Q: The target is a hemerythrin HHE cation binding domain-containing protein from Bacteroidota, or possibly one domain of it, with this sequence: MTPKPLKRHKALQPLSREHHHGLLLSWKIRSGFSKNIEIERIKQYADWFFENHLIPHFALEETHIFTILPSDNELVKRALAEHRRLKRLFTNDEDAAKNLHKIEEELEQHIRFEERTLFPEIQKAATEEQLALIAEIHHEEGFVDNVKDEFWR

The starting design is a 67-residue minibinder: MTPEEVERIREALREMYREGIIDEDQMEDLLEWFDYYVREYGLSIDDSINILGIPEEIYKELKRRAQ

This is the structural model for those sequences.
Amino acid sequence: MTPKPLKRHKALQPLSREHHHGLLLSWKIRSGFSKNIEIERIKQYADWFFENHLIPHFALEETHIFTILPSDNELVKRALAEHRRLKRLFTNDEDAAKNLHKIEEELEQHIRFEERTLFPEIQKAATEEQLALIAEIHHEEGFVDNVKDEFWR
Amino acid sequence: MTPEEVERIREALREMYREGIIDEDQMEDLLEWFDYYVREYGLSIDDSINILGIPEEIYKELKRRAQ
């Protein structure tokens, strides 16, 4: 008897790779706090990542991925609520240190929820036609990190 | 991280593949991402495994075998 593979469907793999870079952002923020890096340096990187990678990632998920499940699905409602929460944390300019602490914790929790709970359910529910459309729409262009200030190094 | 520690992780992933816990594509993906975190960012084994976001049963098995 062969154990069930844990493989993510090919159509969803680009999103899972983007999640790894999000997990790395959370780690980079924690590293900045651990090294007593000036808050503005951490914030500058987090803002860059939000504008260039998270916003497009959230938009694709909300438009093409979450819609595979019914709109009243509790997991979808949670994912959308967490997207709105994260957007508020990134765009609130009051108390940057407090917001960055919340971002690193809540982004990691959100990504793990998507990878461990939500995406498995989406993968089970999706038709082959839906998965083919996702693969056609989403082109991962490769992550090109911002190397101007690698404070986590 | 020492070359010996890296090789223990690689051996653990190969063992898990041979036992059918992960398939070949999963093994290669995990090897690539683990190597990236360690080599590029200098992460510890525990940090690298924690960041990977893999299913908990895979995480527990990898950590147990790589000791």
């Amino acid at each position: 008897m062969t154990p069930k593979p844990l493989k993510r469907h090919k159509a969803l793999q680009p999103l899972s790779r983007e999640h790894h870079h999000g997990l790395l952002l959370s780690w980079k923020i924690r590293s900045g706090f651990s090294k007593n890096i000036e808050i503005e340096r951490i914030k500058q990187y987090a803002d860059w990542f939000f504008e260039n990678h998270l916003i497009p990632h959230f938009a694709l998920e909300e438009t093409h991925i979450f819609t595979i499940l019914p709109s009243d699905n509790e997991l979808v409602k949670r994912a959308l609520a967490e997207h709105r929460r994260l957007k508020r944390l990134f765009t609130n300019d009051e108390d940057a240190a407090k917001n960055l602490h919340k971002i690193e914790e809540e982004l990691e929790q959100h990504i793990r929820f998507e990878e461990r709970t939500l995406f498995p359910e989406i993968q089970k529910a999706a038709t082959e036609e839906q998965l083919a459309l996702i693969a056609e729409i989403h082109h991962e262009e490769g992550f090109v990190d911002n190397v101007k200030d690698e404070f986590w190094r | 991280m020492t070359p010996e520690e890296v090789e223990r992780i690689r051996e653990a992933l190969r063992e898990m593949y041979r036992e059918g816990i992960i398939d070949e594509d999963q093994m290669e993906d995990l090897l690539e991402w683990f190597d990236y975190y360690v080599r590029e960012y200098g992460l510890s084994i525990d940090d690298s495994i924690n960041i990977l976001g893999i299913p908990e049963e895979i995480y527990k098995e990898l950590k147990r075998r790589a000791q």

Where do they meet?

A: All structures and binding outcomes here are computational predictions, not measurements. The binder's second helix lies against a helical face of the target. Its W33 rests on target R17, H20 and H21, its Y37 hydrogen-bonds to target H20, and its Y41 sits among target L24, W27, K28, W152 and R153. The binder's third helix and the following loop reach target L23, R112 and R116. At one edge, the binder also meets a target loop carrying L6 and K7.

Q: What does E40Q/I51W do in the first round?

A: The pair is predicted to weaken binding. In the starting binder, E40 in helix 2 forms a salt bridge and a backbone hydrogen bond with target R153, while I51 in helix 3 rests against target L23. Glutamine removes the charge, and tryptophan needs much more room than isoleucine. Either could matter, but the variant cannot be placed reliably on the target, so its contacts are unknown. The starting design stays.

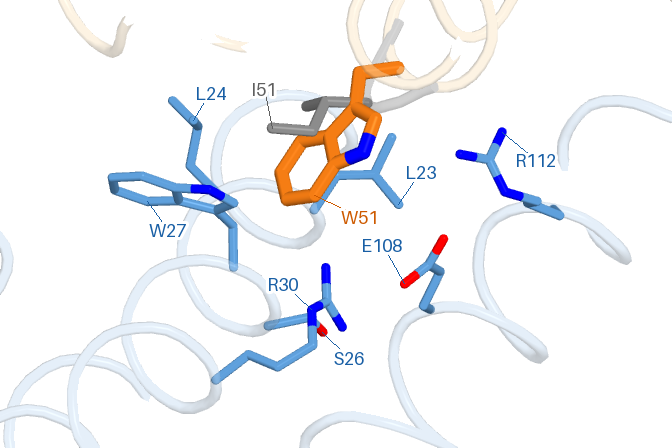
Binder I51W near target L23, L24, W27 and R112, with the old side chain in gray, the new one in orange and target residues in blue. In every panel, a dashed line is a polar contact in that particular model; the text counts only contacts that most of the models share.

Q: How about Q26M/W33F, both in helix 2?

A: Predicted binding is reduced. Binder Q26 lies against target L6 and K7 and hydrogen-bonds to the L6 backbone, a bond that methionine is poorly suited to keep. Phenylalanine offers a smaller ring than W33 to target R17, H20 and H21. Without a dependable model of the new complex, these are only possible causes, and neither substitution is kept.

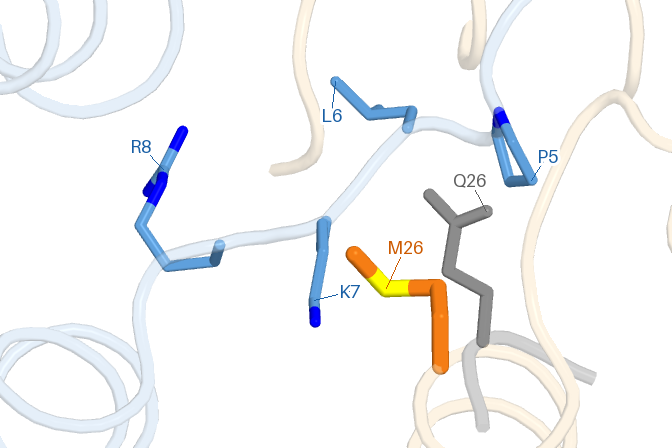
Binder Q26M beside target P5, L6, K7 and R8.

Q: And Y41D, farther along that helix?

A: It is predicted to be deleterious and is dropped. The tyrosine nestles among target L24, W27, K28, W152 and R153 and hydrogen-bonds to target D145. No clear binding arrangement emerges for the variant, but aspartate presumably covers those large side chains poorly and brings a negative charge toward D145.

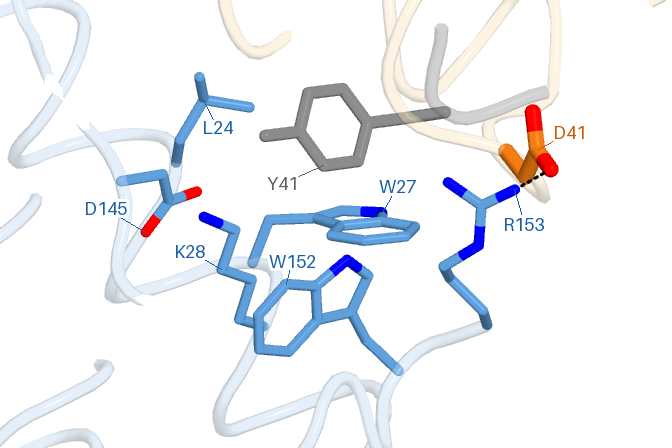
Binder Y41D among target L24, W27, K28, D145, W152 and R153.

Q: What happens with the loop substitution I21Y?

A: Predicted binding is essentially unchanged, so the starting design remains the best design so far. Isoleucine only grazes target L6, and tyrosine only grazes target T2 and P5, so the larger ring seems to find little to hold. Elsewhere, binder Y41 gains a hydrogen bond to target K28, while binder E40 loses its salt bridge with target R153.

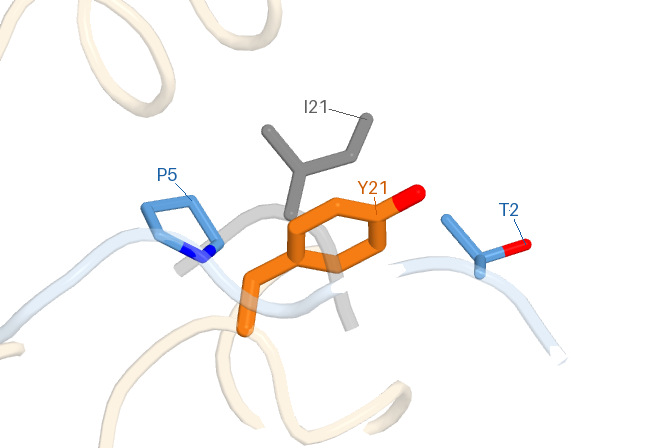
Binder I21Y with target T2 and P5.

Q: What about Y59D, in helix 4?

A: It is predicted to strengthen binding greatly and is carried forward. The tyrosine has no consistent contact with the target, and the aspartate just brushes target R116. Other contacts rearrange. Binder L43 now meets target L24, and binder D47 lies against target W27 and hydrogen-bonds to it. Binder Q26 and I58 lose their packing against target K7 and L6, respectively, and the backbone of binder L52 loses its hydrogen bond to target H20. A negative charge near R116 is plausibly favorable, though so light a contact does not by itself explain the size of the gain.

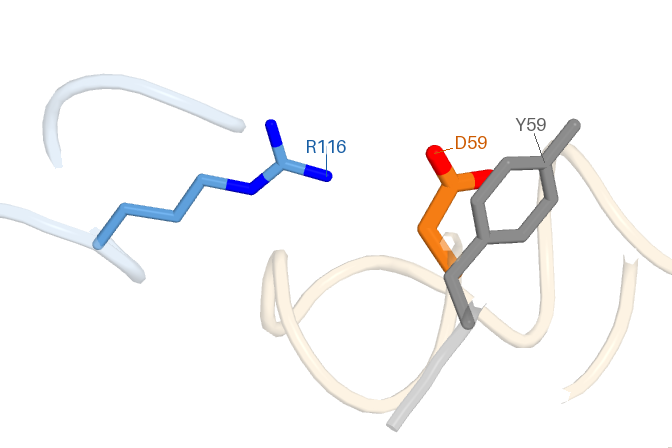
Binder Y59D near target R116.

Q: With D59 in place, how does I54E/A66L fare?

A: It is predicted to bind worse, and both are set aside. Binder I54, in the loop after helix 3, lies against target H20, L23 and E115, with its backbone hydrogen-bonded to target R116. Glutamate forms salt bridges with target R112 and R116, but leaves H20 and L23 and sits close to the like charge of E115. Several packing contacts elsewhere also disappear, including binder I51 with target L23. The salt bridges may not repay those costs. Position 66, in helix 4, makes no lasting target contact in either form, though its effect cannot be separated out.

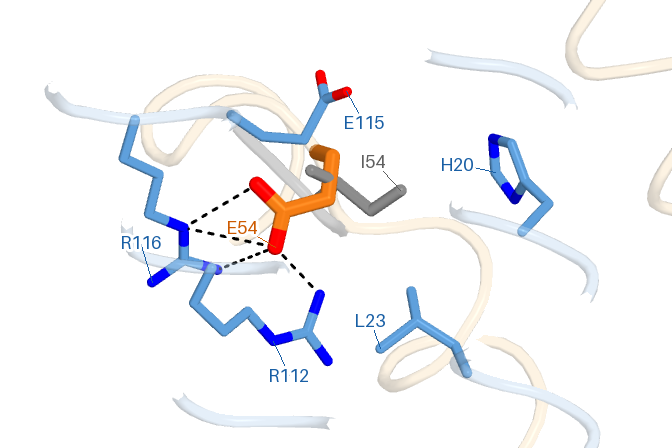
Binder I54E among target H20, L23, R112, E115 and R116.

Q: What does E57I do in helix 4?

A: It brings a predicted loss, so E57 stays. The glutamate only skims target P3, and isoleucine finds no stable partner. The binder shifts, bringing its D25 against target K7, but its L43 leaves target L24 and its G53 loses backbone hydrogen bonds to target R112 and R116. Those losses may account for the result, although the local contacts do not explain the shift.

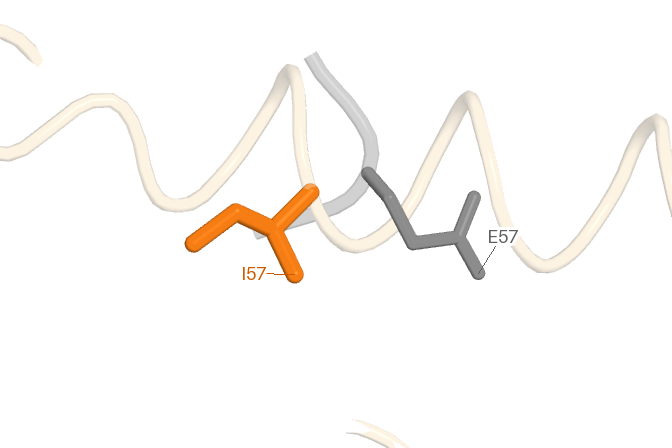
Binder E57I, with the old binder laid onto the new pose and no target residue close enough to be drawn.

Q: And I51V in helix 3?

A: That is predicted to weaken binding and is not kept. In the best design so far, I51 touches target L23 and L24. Valine, one carbon smaller, keeps L23 but no longer reaches L24. It gains a backbone hydrogen bond to target H20, and binder E57 settles against target P3, but these apparently do not make up for the reduced hydrophobic coverage.

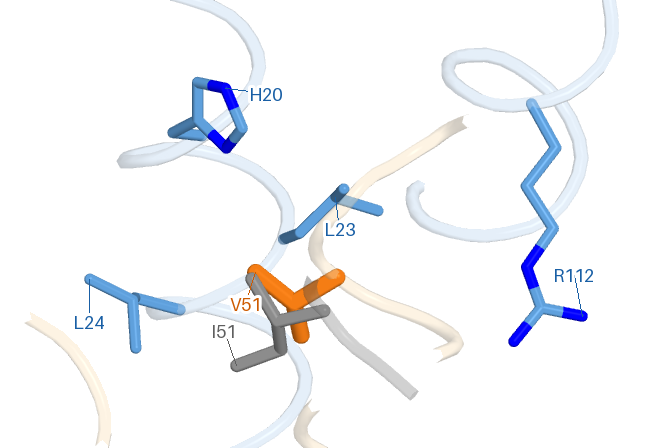
Binder I51V with target H20, L23, L24 and R112.

Q: What comes of W33Y/I51T?

A: A large predicted loss, and both are discarded. Tyrosine replaces the broad ring system that spans target R17, H20 and H21, while threonine puts a small polar side chain where isoleucine meets target L23 and L24. Both could erode the packing, but there is no trustworthy model of this complex, and the loss cannot be assigned to either one.

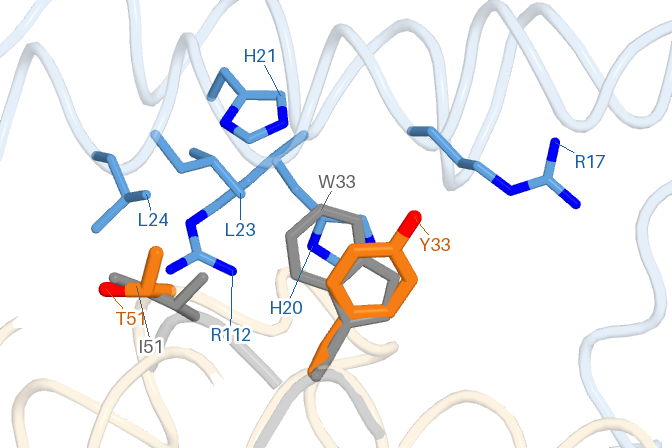
Binder W33Y/I51T with target R17, H20, H21, L23, L24 and R112.

Q: How does I51F compare with the best design so far?

A: Predicted binding is improved, and F51 joins D59. Phenylalanine keeps the contacts with target L23 and L24 and extends to target W27, so its ring probably covers this hydrophobic patch more fully. Binder D23 and Q26 also come to rest against target K7. In exchange, binder D47 no longer packs against W27, and binder G53 gives up its backbone hydrogen bond to target R112.

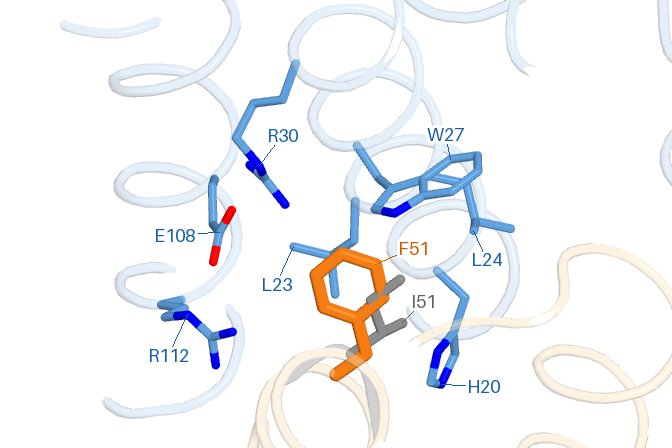
Binder I51F near target H20, L23, L24, W27 and R112.

Q: What is the result of W33L/E57K on that design?

A: It is predicted to bind far worse and is rejected. Leucine removes the aromatic surface that faces target R17, H20 and H21, and lysine reverses the charge of a binder residue lying against target P3. The variant's placement is too uncertain to show new contacts, and this round cannot separate the two effects.

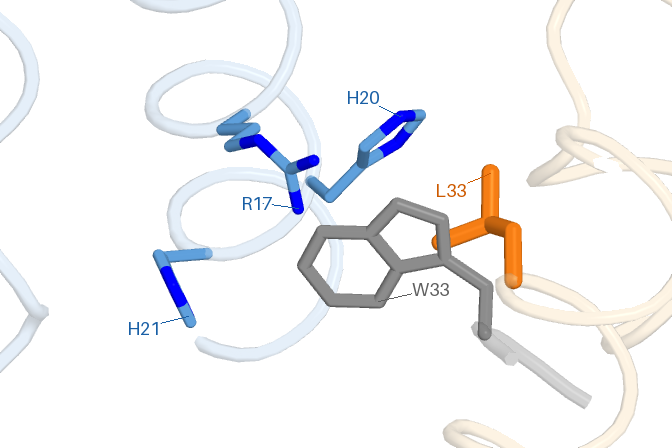
Binder W33L with target R17, H20 and H21.

Q: What about E40R in helix 2?

A: It is predicted to be roughly neutral, so E40 is retained. At this stage the glutamate makes only glancing contact with target R153. Arginine forms a salt bridge with target E150 but also brings its positive charge near R153, and the effects may cancel. Binder Q26 also gains a hydrogen bond to the backbone of target L6.

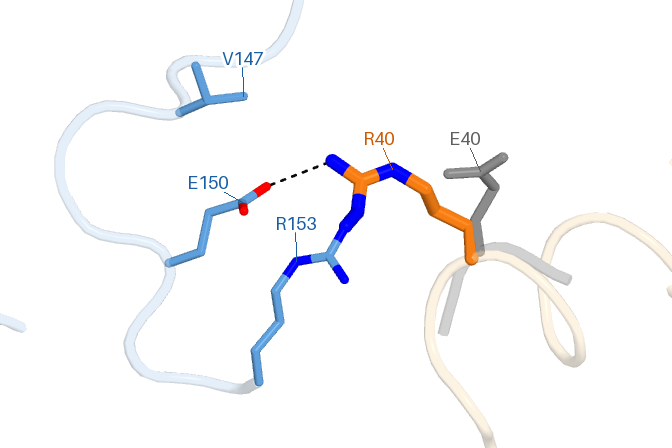
Binder E40R near target V147, E150 and R153.

Q: And I58L in helix 4?

A: Predicted binding is reduced, and I58 stays. Both side chains rest against target P5, and no other contact changes. They differ in branching, but the contacts do not explain the result.

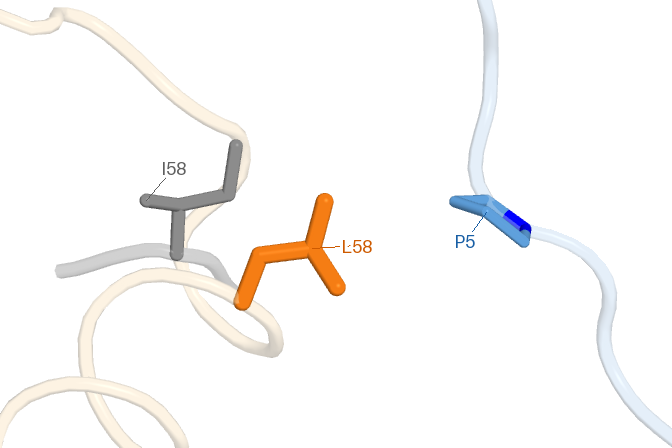
Binder I58L beside target P5.

Q: What does I54L/P55D do in the loop before that helix?

A: The pair is predicted to be beneficial and becomes part of the best design so far. Binder L54 keeps the packing against target L23 and E115 and the backbone hydrogen bond to target R116, and it also reaches target H20. Binder D55 stays against target P5, as the proline does, and adds a hydrogen bond to the backbone of target L6, which a proline side chain cannot make. The backbone of binder G20 also bonds to target K4. Either substitution, or both, could supply the gain.

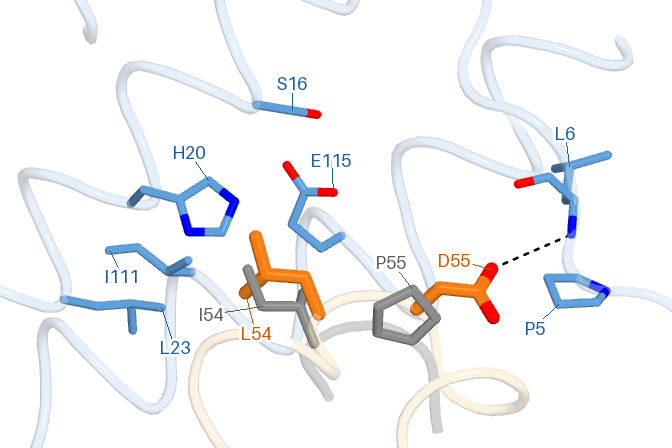
Binder I54L/P55D with target P5, L6, H20, L23 and E115.

Q: What happens with W33L alone?

A: It is predicted to weaken binding sharply, so W33 stays. Tryptophan spans target R17, H20 and H21, whereas leucine reaches only H20. Farther away, binder I21 and D55 lose contact with target P5, and D55 loses its hydrogen bond to target L6. This suggests that the broad ring both covers its own patch and helps seat the rest of the binder.

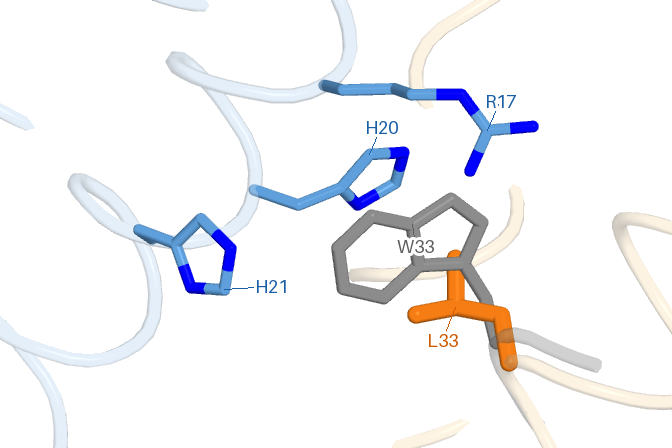
Binder W33L beside target R17, H20 and H21.

Q: And the loop substitution D55H?

A: It is predicted to be deleterious and is not adopted. Histidine gives up the aspartate's contact with target P5 and its hydrogen bond to the target L6 backbone, and merely brushes target R112. Binder Y37 gains packing against target H20, but binder G20, F51 and L54 lose their contacts with target K4, L24 and H20, respectively. A compact hydrogen-bond acceptor seems to fit this target loop better.

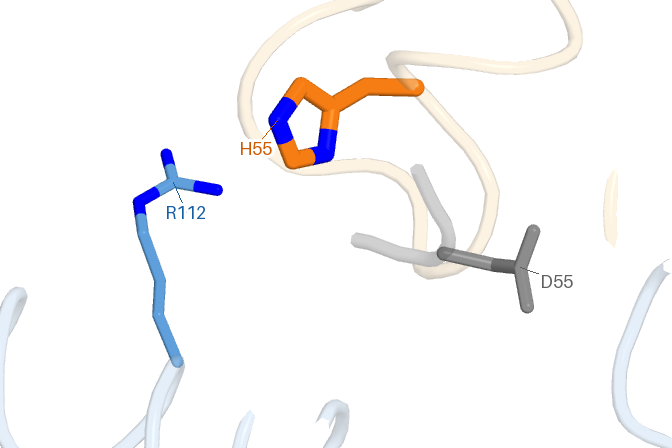
Binder D55H near target R112, with the old binder laid onto the new pose.

Q: Which design is best overall?

A: The one carrying I51F/I54L/P55D/Y59D. It is predicted to bind far better than the starting design, and its interface is modelled with confidence. In that model, binder D59 forms a salt bridge with target R116. Its sequence is: MTPEEVERIREALREMYREGIIDEDQMEDLLEWFDYYVREYGLSIDDSINFLGLDEEIDKELKRRAQ

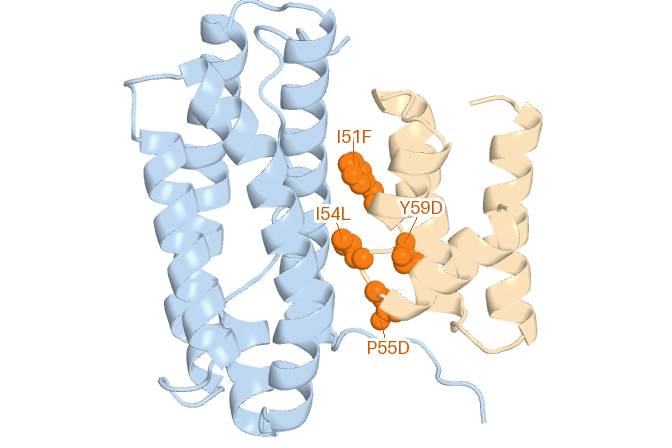
The whole final complex, with the target in pale blue, the binder in pale orange and the side chains that differ from the start as orange spheres.

Q: So what does this target want from a binder?

A: The predictions favor broad aromatic and hydrophobic coverage of the target helix from R17 to K28. That means tryptophan at binder position 33 over target R17, H20 and H21, tyrosine at 41 among target L24, W27 and W152, and phenylalanine at 51 across target L23, L24 and W27. Binder Y36, Y37 and L43 fill out that surface.

Around it, they favor well-placed acidic residues. Binder D59 faces target R116, and binder D55 bonds to the target L6 backbone, favored together with a leucine at 54 against target H20 and L23. The final model also pairs binder D23 and D25 with target K7, and binder E40 with target R153, though arginine at 40 does about as well.

The predictions argue against leucine at binder position 33, aspartate at 41, valine at 51 and histidine at 55. Smaller rings at 33, tryptophan or threonine at 51, and glutamate at 54 are suspect too, but each appears only alongside another substitution. Even at the edge, binder E57 is preferred to isoleucine and I58 to leucine, so a light contact or a conservative substitution is no guarantee that predicted binding will hold.